A nanobody against a HigA family antidote protein from Nostoc

The binder covered a largely nonpolar surface of the Nostoc addiction module antidote protein, a member of the HigA family. Leucine, isoleucine and tryptophan side chains from helices and an adjoining loop lay there among glutamates and exposed backbone groups. All structures and binding outcomes described here were computed from models of the complex, not measured.

Target sequence: MRLPKYRPPTHPGEILVKDFLEPLGILPDELAQIIDIPNEQINKQHRITPSTALKLAELWGNSVDFWIKLQANWELYHTSQYQSI

Starting nanobody: DVQLQASGGGSVQAGGSLRLSCVASQNIDSFNIAGWYRQVPGSQRERVALIIRGRFLYAGSVEGRFTISRDNAKNSIYLQMNNLKPEDSAVYYCRANGHGPYWGQGTQVTVSS

In silico complex, binder last:
């Protein structure tokens, strides 16, 4: 029996854009203005900070833990990749 | 888990008005997101109007003619459509809360010249 390959987690910025913004028809720059953060913090590659996570959770009515765990899982994966070098 | 029922569509002559309604199955007071979208067969669904965190966003083609509003006491979201044009003909869908794939049933708007 073959086990599936380990998959890297999707970047939390990509989840935000593809699963949240695109269904609403909102551009990243529009979201940044709506929640009062710098535009460069809303893109597929940018880290979701704890303060941004609070604002996203308030906006969508989901838990802050959802955003925090997405970012932490991505960072843990990439930290483990550096240590294996 | 929130179910949304859109209604108020119909046939109208160009220059006319319609008011669409969307009733939620549960209280929407805490929702920061309420919107209307439309789709013509064979085209992508487009955003028409959106309330998001107290801000109002409209498609350029409807700005000044359409007004989105909500009435939390009635768990309802409205779209007032004035000065309707044939290009406004589409199935209209409502949405509240920003995440989730389900659109529900829409309401047909047909504008004849």
């Amino acid at each position: 029996m073959r086990l599936p390959k380990y998959r890297p987690p999707t970047h939390p910025g990509e989840i935000l854009v593809k699963d949240f913004l695109e269904p609403l028809g909102i551009l990243p720059d529009e979201l940044a203005q709506i929640i009062d953060i710098p535009n460069e913090q809303i893109n597929k590659q940018h880290r979701i900070t704890p303060s941004t996570a609070l604002k996203l959770a308030e906006l969508w009515g989901n838990s802050v833990d959802f955003w925090i765990k997405l970012q932490a899982n991505w960072e843990l994966y990439h930290t483990s990749q550096y240590q294996s070098i | 888990d929130v179910q949304l029922q859109a209604s108020g569509g119909g046939s109208v002559q160009a220059g006319g008005s319609l008011r669409l309604s969307c009733v939620a199955s549960q209280n929407i007071d805490s929702f920061n997101i309420a919107g209307w979208y439309r789709q013509v067969p064979g085209s992508q669904r487009e955003r028409v109007a959106l309330i998001i965190r107290g801000r109002f966003l409209y498609a350029g083609s409807v700005e000044g003619r359409f007004t989105i509003s909500r009435d939390n006491a009635k768990n309802s979201i409205y779209l007032q459509m004035n000065n309707l044009k044939p290009e406004d003909s589409a199935v209209y869908y409502c949405r509240a809360n920003g995440h989730g794939p389900y659109w529900g049933q829409g309401t047909q708007v047909t504008v004849s010249s």

Numbering is sequential along each chain and follows no antibody scheme. Edited residues always belonged to the binder, and their contact partners to the target. Each variant was made from and compared with the best design so far, called the parent sequence.

The first variant had leucine in place of Ile33 (CDR1), aspartate in place of Ile52 and phenylalanine in place of Arg53 (both CDR2), and proline in place of Gly98 (CDR3). Ile33 had rested on target Leu24, Leu59 and Trp60, and Ile52 on Ile34 and Leu59. Arg53 had hydrogen-bonded to the Ile34 backbone, while Gly98 grazed Trp60. This binder was predicted to underperform the parent sequence badly and was dropped. No reliable pose emerged, perhaps partly because aspartate put a charge against nonpolar side chains.

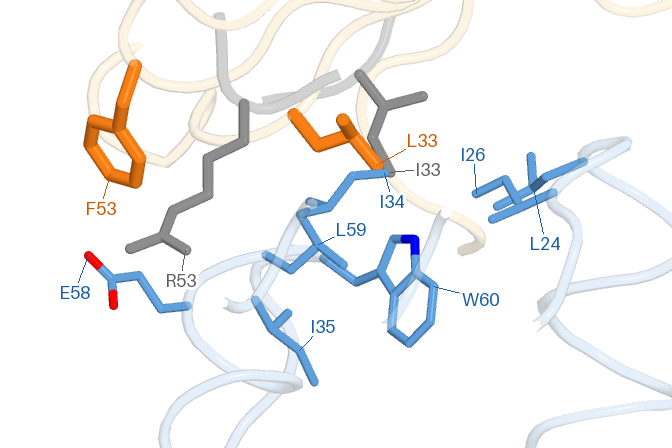
Leucine in place of Ile33 and phenylalanine in place of Arg53 near target Leu24, Ile34, Leu59 and Trp60, with old side chains gray, new ones orange and target residues blue. In every panel, a dashed line is a polar contact in that particular model; the discussion ignores those that don't recur across predictions.

Next came tyrosine in place of Arg55 in CDR2. The arginine had touched target Ile34, hydrogen-bonded to the Gln33 backbone and formed a salt bridge with Asp36. The prediction was a large gain of affinity, and the variant became the parent sequence. Tyrosine lay against Ile34 and Leu59, and neighboring contacts shifted, with binder Leu57 reaching Ile26 and Glu30. Covering nonpolar surface with a ring apparently outweighed the lost polar bonds.

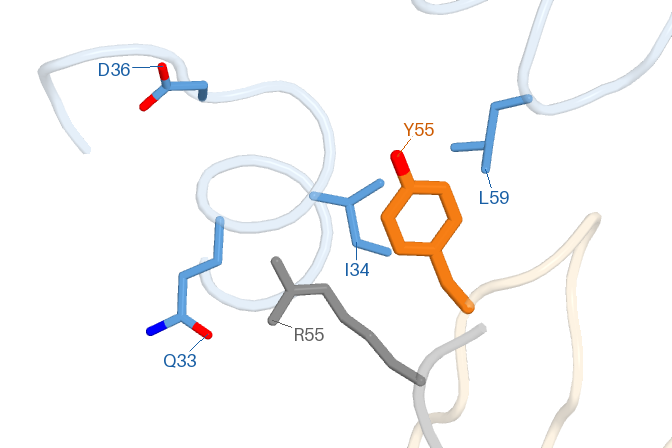
Tyrosine in place of Arg55, with target Gln33, Ile34, Asp36 and Leu59.

Asparagine was then put in place of Tyr58, a CDR2 residue that only brushed target Glu30. Predicted binding was essentially unchanged, and tyrosine was retained. Asparagine made the same glancing contact, suggesting a peripheral position.

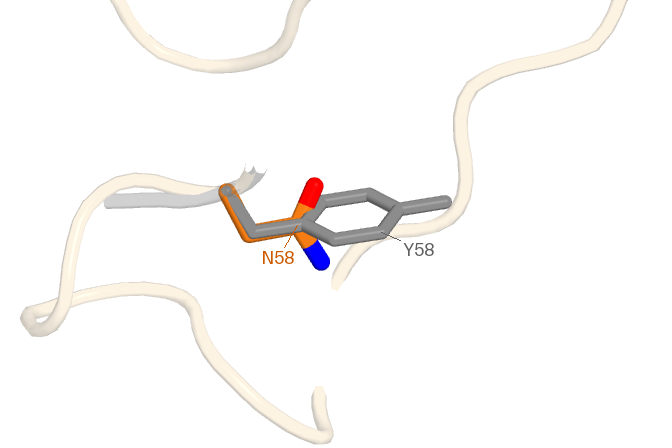
Asparagine in place of Tyr58, with no target residue close enough to draw.

Another variant combined leucine in place of Asn32 (CDR1), tyrosine in place of Ile52, tryptophan in place of Tyr55 and methionine in place of Arg95 (CDR3). Asn32 and Arg95 had bonded to the backbone of target Trp60 and Pro23, respectively. Ile52 had touched Leu59 and Trp60, and Tyr55 had covered Ile34 and Leu59. Together the edits appeared to disfavor predicted binding strongly and were discarded. The model found no dependable pose, possibly reflecting crowding and lost hydrogen bonds.

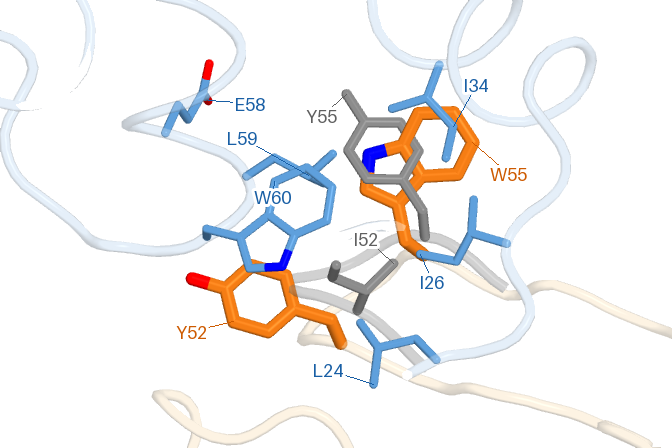
Tyrosine in place of Ile52 and tryptophan in place of Tyr55, laid onto the parent's pose near target Ile34, Leu59 and Trp60.

Tryptophan in place of Ile33 was tried with valine in place of Ile52, glycine in place of Arg53 and isoleucine in place of Tyr55. Ile33 had touched target Leu24, Arg53 had bonded to the Glu58 backbone, and all three CDR2 residues had met Leu59. This variant was expected to bind far less avidly than the parent sequence, which stood. Trp33 still met Leu24, but the smaller CDR2 residues covered less surface, and the backbone bonds from positions 53 and 95 vanished. Either loss could have contributed.

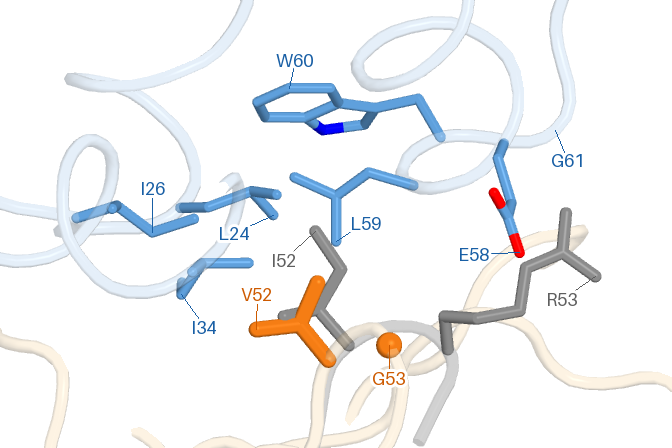
Valine in place of Ile52 and glycine in place of Arg53, near target Glu58, Leu59 and Trp60.

Proline in place of Ile33 was paired with leucine in place of Ile52. The former isoleucine had touched target Leu24, the latter Leu59 and Trp60. The binder bearing both was predicted to outperform the parent sequence and replaced it. Pro33 reached Trp60 as well as Leu24, Leu52 kept both contacts, and binder Asn32 bonded to the Leu59 backbone. The fit may have been closer, although neither edit was tested alone.

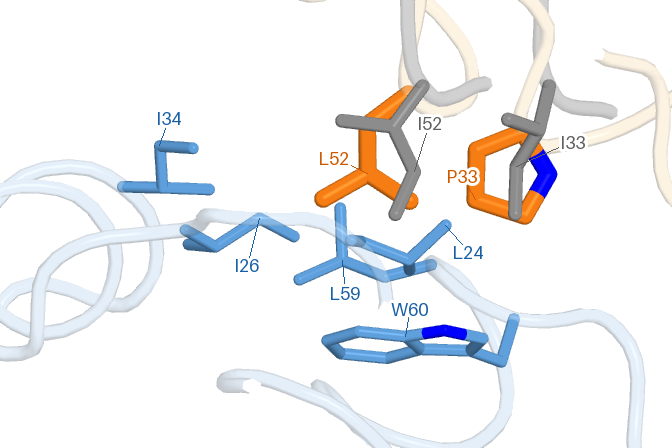
Leucine in place of Ile52 and proline in place of Ile33, near target Leu24, Leu59 and Trp60.

The following variant had lysine in place of Asn32, phenylalanine in place of Leu52, valine in place of Leu57 and alanine in place of Tyr58. Asn32 had bonded to the target Leu59 backbone, and Leu52 had touched Leu59 and Trp60. In CDR2, Leu57 had met Ile26 and Glu30, which Tyr58 skimmed. A large loss of affinity was predicted, and the edits were abandoned. No credible pose remained to explain it, though a ring at position 52 may again have been too bulky.

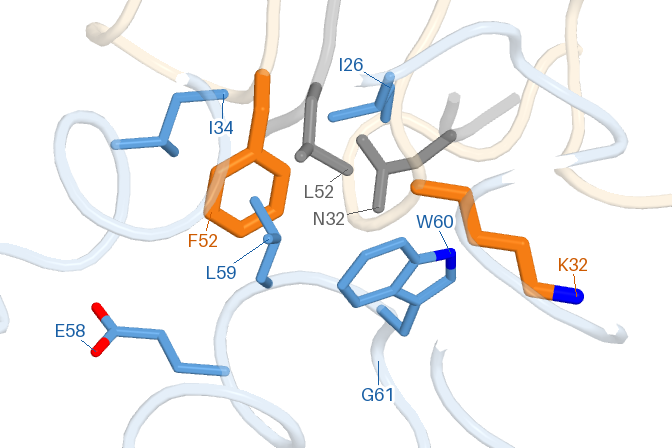
Phenylalanine in place of Leu52 and lysine in place of Asn32, near target Glu58, Leu59 and Trp60.

Serine was placed at two sites, in place of Pro33, which had rested on target Leu24 and Trp60, and of Tyr55, which had covered Ile34 and Leu59. Computed binding decreased sharply, so neither edit was kept. Both serines made only faint contact, and binder Arg53 lost its bond to the Glu58 backbone. Small polar side chains probably left the nonpolar surface poorly covered.

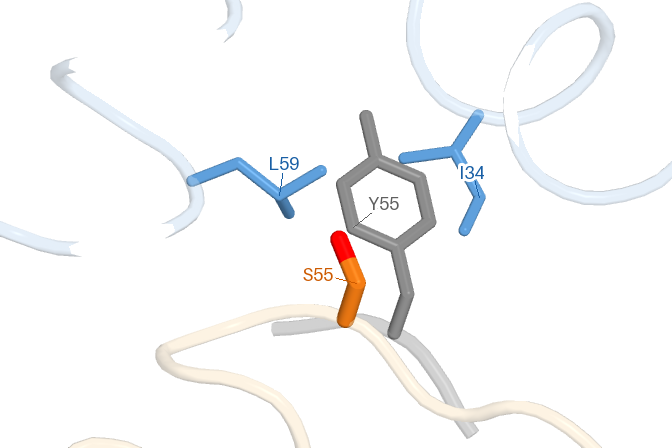
Serine in place of Tyr55, with target Ile34 and Leu59.

Aspartate was tried in place of His99, a CDR3 residue with no steady target contact in this parent sequence. On its own, the edit appeared neutral for predicted binding and was not adopted. Aspartate found no lasting partner either, which presumably made its charge harmless.

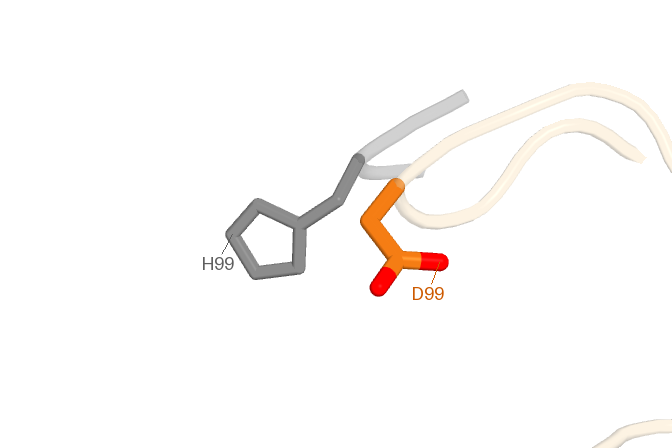
Aspartate in place of His99, with no target residue within drawing range.

One variant joined phenylalanine in place of Asn32 and alanine in place of Pro33 with two CDR3 edits, glutamine in place of Asn97 and leucine in place of Gly100. Asn32 had bonded to the target Leu59 backbone, Pro33 had touched Leu24 and Trp60, Asn97 had grazed Leu24, and Gly100 had lacked a steady partner. The variant was predicted to bind more avidly and became the parent sequence. Phe32 lay on Trp60 and Gln97 on Leu24, while Ala33 and Leu100 made no stable contact and Leu52 left Trp60. The new packing may have more than repaid the losses, but no edit was isolated.

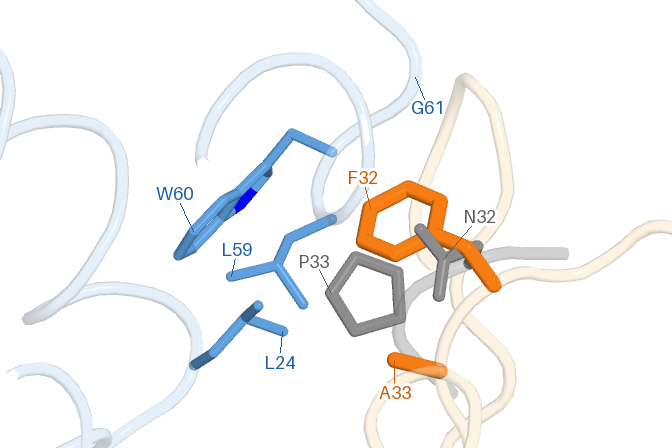
Phenylalanine in place of Asn32 and alanine in place of Pro33, near target Leu24, Leu59 and Trp60.

Histidine in place of Phe32 accompanied glutamine in place of Arg95. Phe32 had rested on target Trp60, and Arg95 had bonded to the Pro23 backbone. In the prediction this binder underperformed the parent sequence, which was retained. His32 still met Trp60 and binder Ala33 reached Leu24, but Gln95 merely brushed Leu24. The missing backbone bond or the more polar ring could have been responsible.

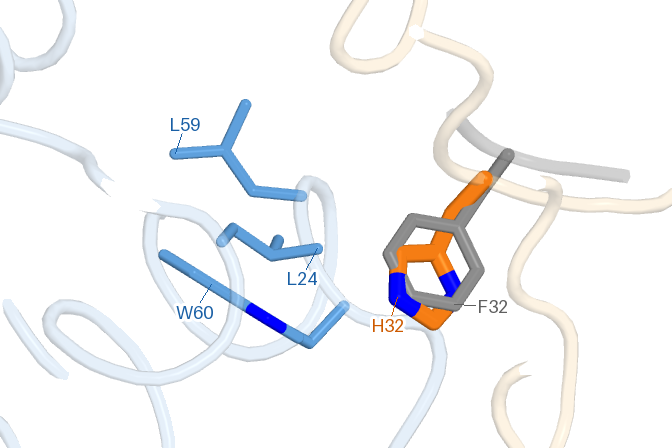
Histidine in place of Phe32, with target Leu24, Leu59 and Trp60.

Proline in place of Phe32 was combined with isoleucine in place of Leu52, asparagine in place of Arg53 and histidine in place of Tyr55. Phe32 had touched target Trp60 and the others Leu59, with Arg53 also bonding to the Glu58 and Leu59 backbone. The predicted outcome was a loss of affinity, and the variant was set aside. Pro32 and Ile52 both met Trp60, but Asn53 kept only the Glu58 bond and His55 touched only Ile34. A looser hold on Leu59 was a plausible cause.

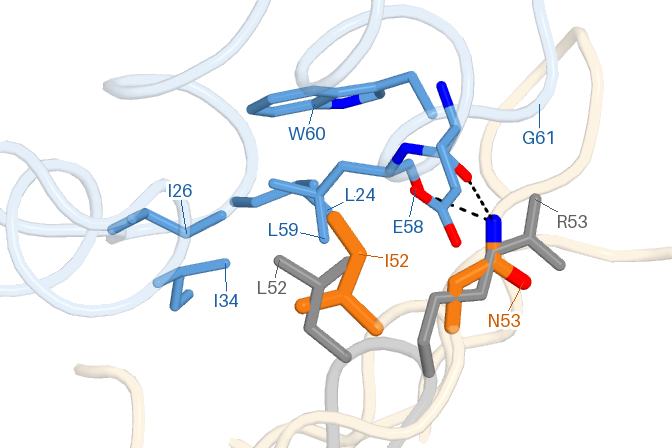
Asparagine in place of Arg53 and isoleucine in place of Leu52, near target Glu58, Leu59 and Trp60.

Within CDR2, a variant carried glycine in place of Leu50, isoleucine in place of Leu52, tryptophan in place of Tyr55 and isoleucine in place of Tyr58. These had respectively met target Ile26, Leu59, both Ile34 and Leu59, and, faintly, Glu30. Modeled binding fell steeply, and the parent sequence stayed. The pose was unresolved, though glycine would presumably have left a gap over Ile26.

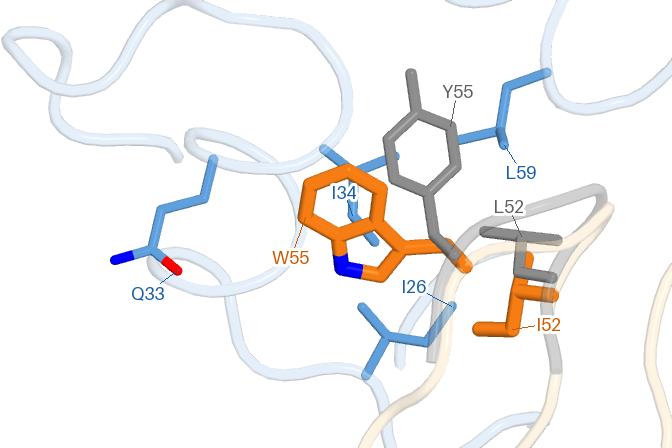
Isoleucine in place of Leu52 and tryptophan in place of Tyr55, near target Ile26, Ile34 and Leu59.

Glutamate in place of Leu52 was paired with phenylalanine in place of Leu57. Leu52 had touched target Leu59, and Leu57 had spanned Ile26, Glu30 and Ile34. The pair appeared strongly unfavorable for predicted binding and was dropped. No trustworthy pose was found. As with aspartate earlier, burying a carboxylate at position 52 may have been costly.

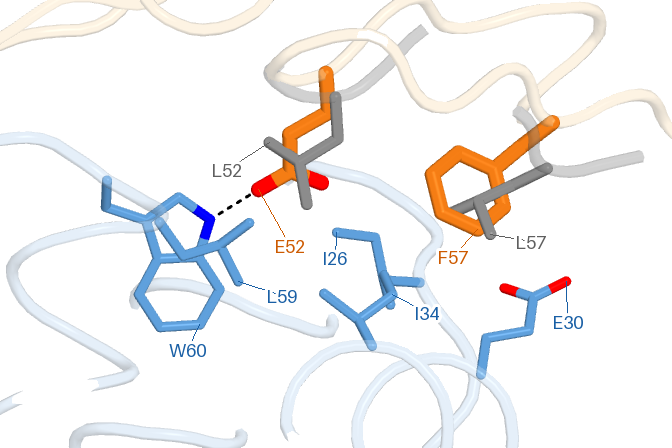
Phenylalanine in place of Leu57 and glutamate in place of Leu52, near target Ile26, Glu30, Ile34 and Leu59.

Methionine in place of Phe32 came with aspartate in place of Tyr55 and asparagine in place of both Leu57 and Tyr58. Phe32 had met target Trp60, Tyr55 and Leu57 had covered Ile26, Ile34 and Leu59 between them, and Tyr58 had skimmed Glu30. Far weaker binding than that of the parent sequence was expected, and nothing was carried forward. The model settled on no pose, perhaps because polar groups now faced nonpolar ones.

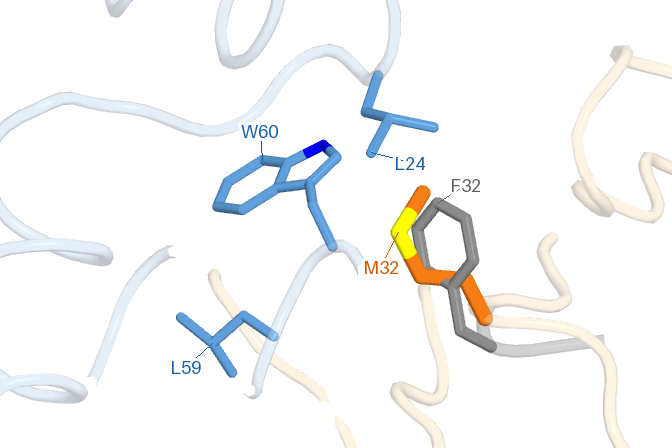
Methionine in place of Phe32, laid onto the parent's pose near target Leu24, Leu59 and Trp60.

Leucine in place of Phe32 was tried with isoleucine in place of Leu50, glycine in place of Arg53 and valine in place of Leu57. Phe32 had touched target Trp60, both leucines had met Ile26, and Arg53 had bonded to the Glu58 and Leu59 backbone. This binder was predicted to fall far short of the parent sequence and was rejected. Leu32 stayed on Trp60, but Ile50 and Val57 both missed Ile26, and glycine lost the hydrogen bonds. New contacts with Leu24 apparently did not compensate.

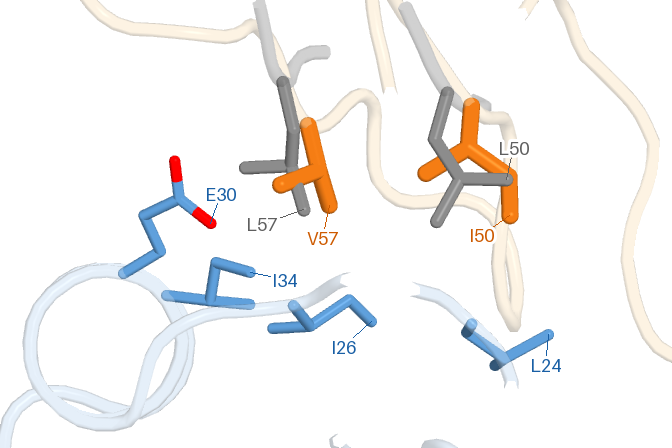
Valine in place of Leu57 and isoleucine in place of Leu50, near target Leu24, Ile26, Glu30 and Ile34.

Leucine was also tested alone in place of Arg53, which had lain on target Leu59 and bonded to the backbone of Glu58 and Leu59. A large loss of affinity was predicted, so arginine stayed. Leucine preserved the packing but neither hydrogen bond, implying that this site needed a donor for the backbone carbonyls.

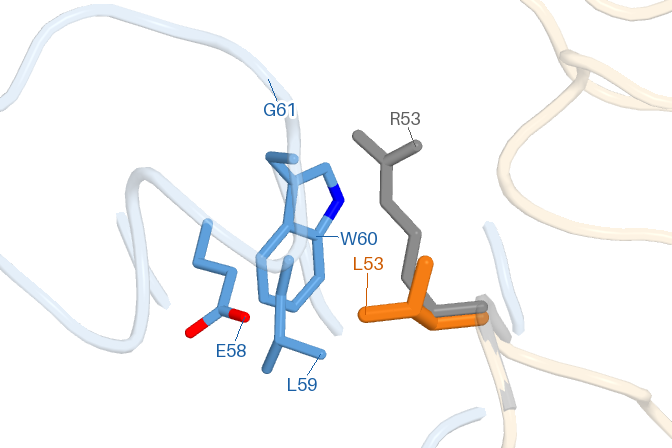
Leucine in place of Arg53, with target Glu58, Leu59, Trp60 and Gly61.

The best design carried Phe32, Ala33, Leu52, Tyr55, Gln97 and Leu100. It had a confidently modeled interface and was predicted to bind far better than the starting nanobody.

Final sequence: DVQLQASGGGSVQAGGSLRLSCVASQNIDSFFAAGWYRQVPGSQRERVALILRGYFLYAGSVEGRFTISRDNAKNSIYLQMNNLKPEDSAVYYCRAQGHLPYWGQGTQVTVSS

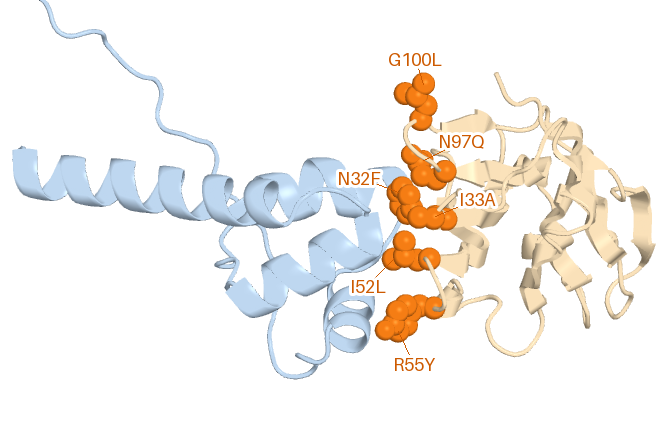
The whole final complex, with the target pale blue, the binder pale orange and side chains that differ from the start as orange spheres.

The predictions favored a nonpolar core edged by hydrogen bonds to the target's backbone. Single edits gave the clearest evidence, for tyrosine at binder position 55 over target Ile34 and Leu59, and for arginine at 53 beside the Glu58 and Leu59 backbone. Combined edits pointed less firmly to leucines at 50 and 57 over Ile26, leucine at 52 against Leu59, phenylalanine at 32 on Trp60, glutamine at 97 on Leu24 and arginine at 95 bonding to Pro23. The binder's framework Tyr37 and Arg47, never edited, bonded to the Leu24 and Gly25 backbone, with Arg47 also pairing with Glu30. Positions 58 and 99 each tolerated a substitution. The predictions argued against removing the hydrogen-bond donor at 53 and, more tentatively, against acidic or aromatic residues at 52 and small or polar replacements at 55 and 57.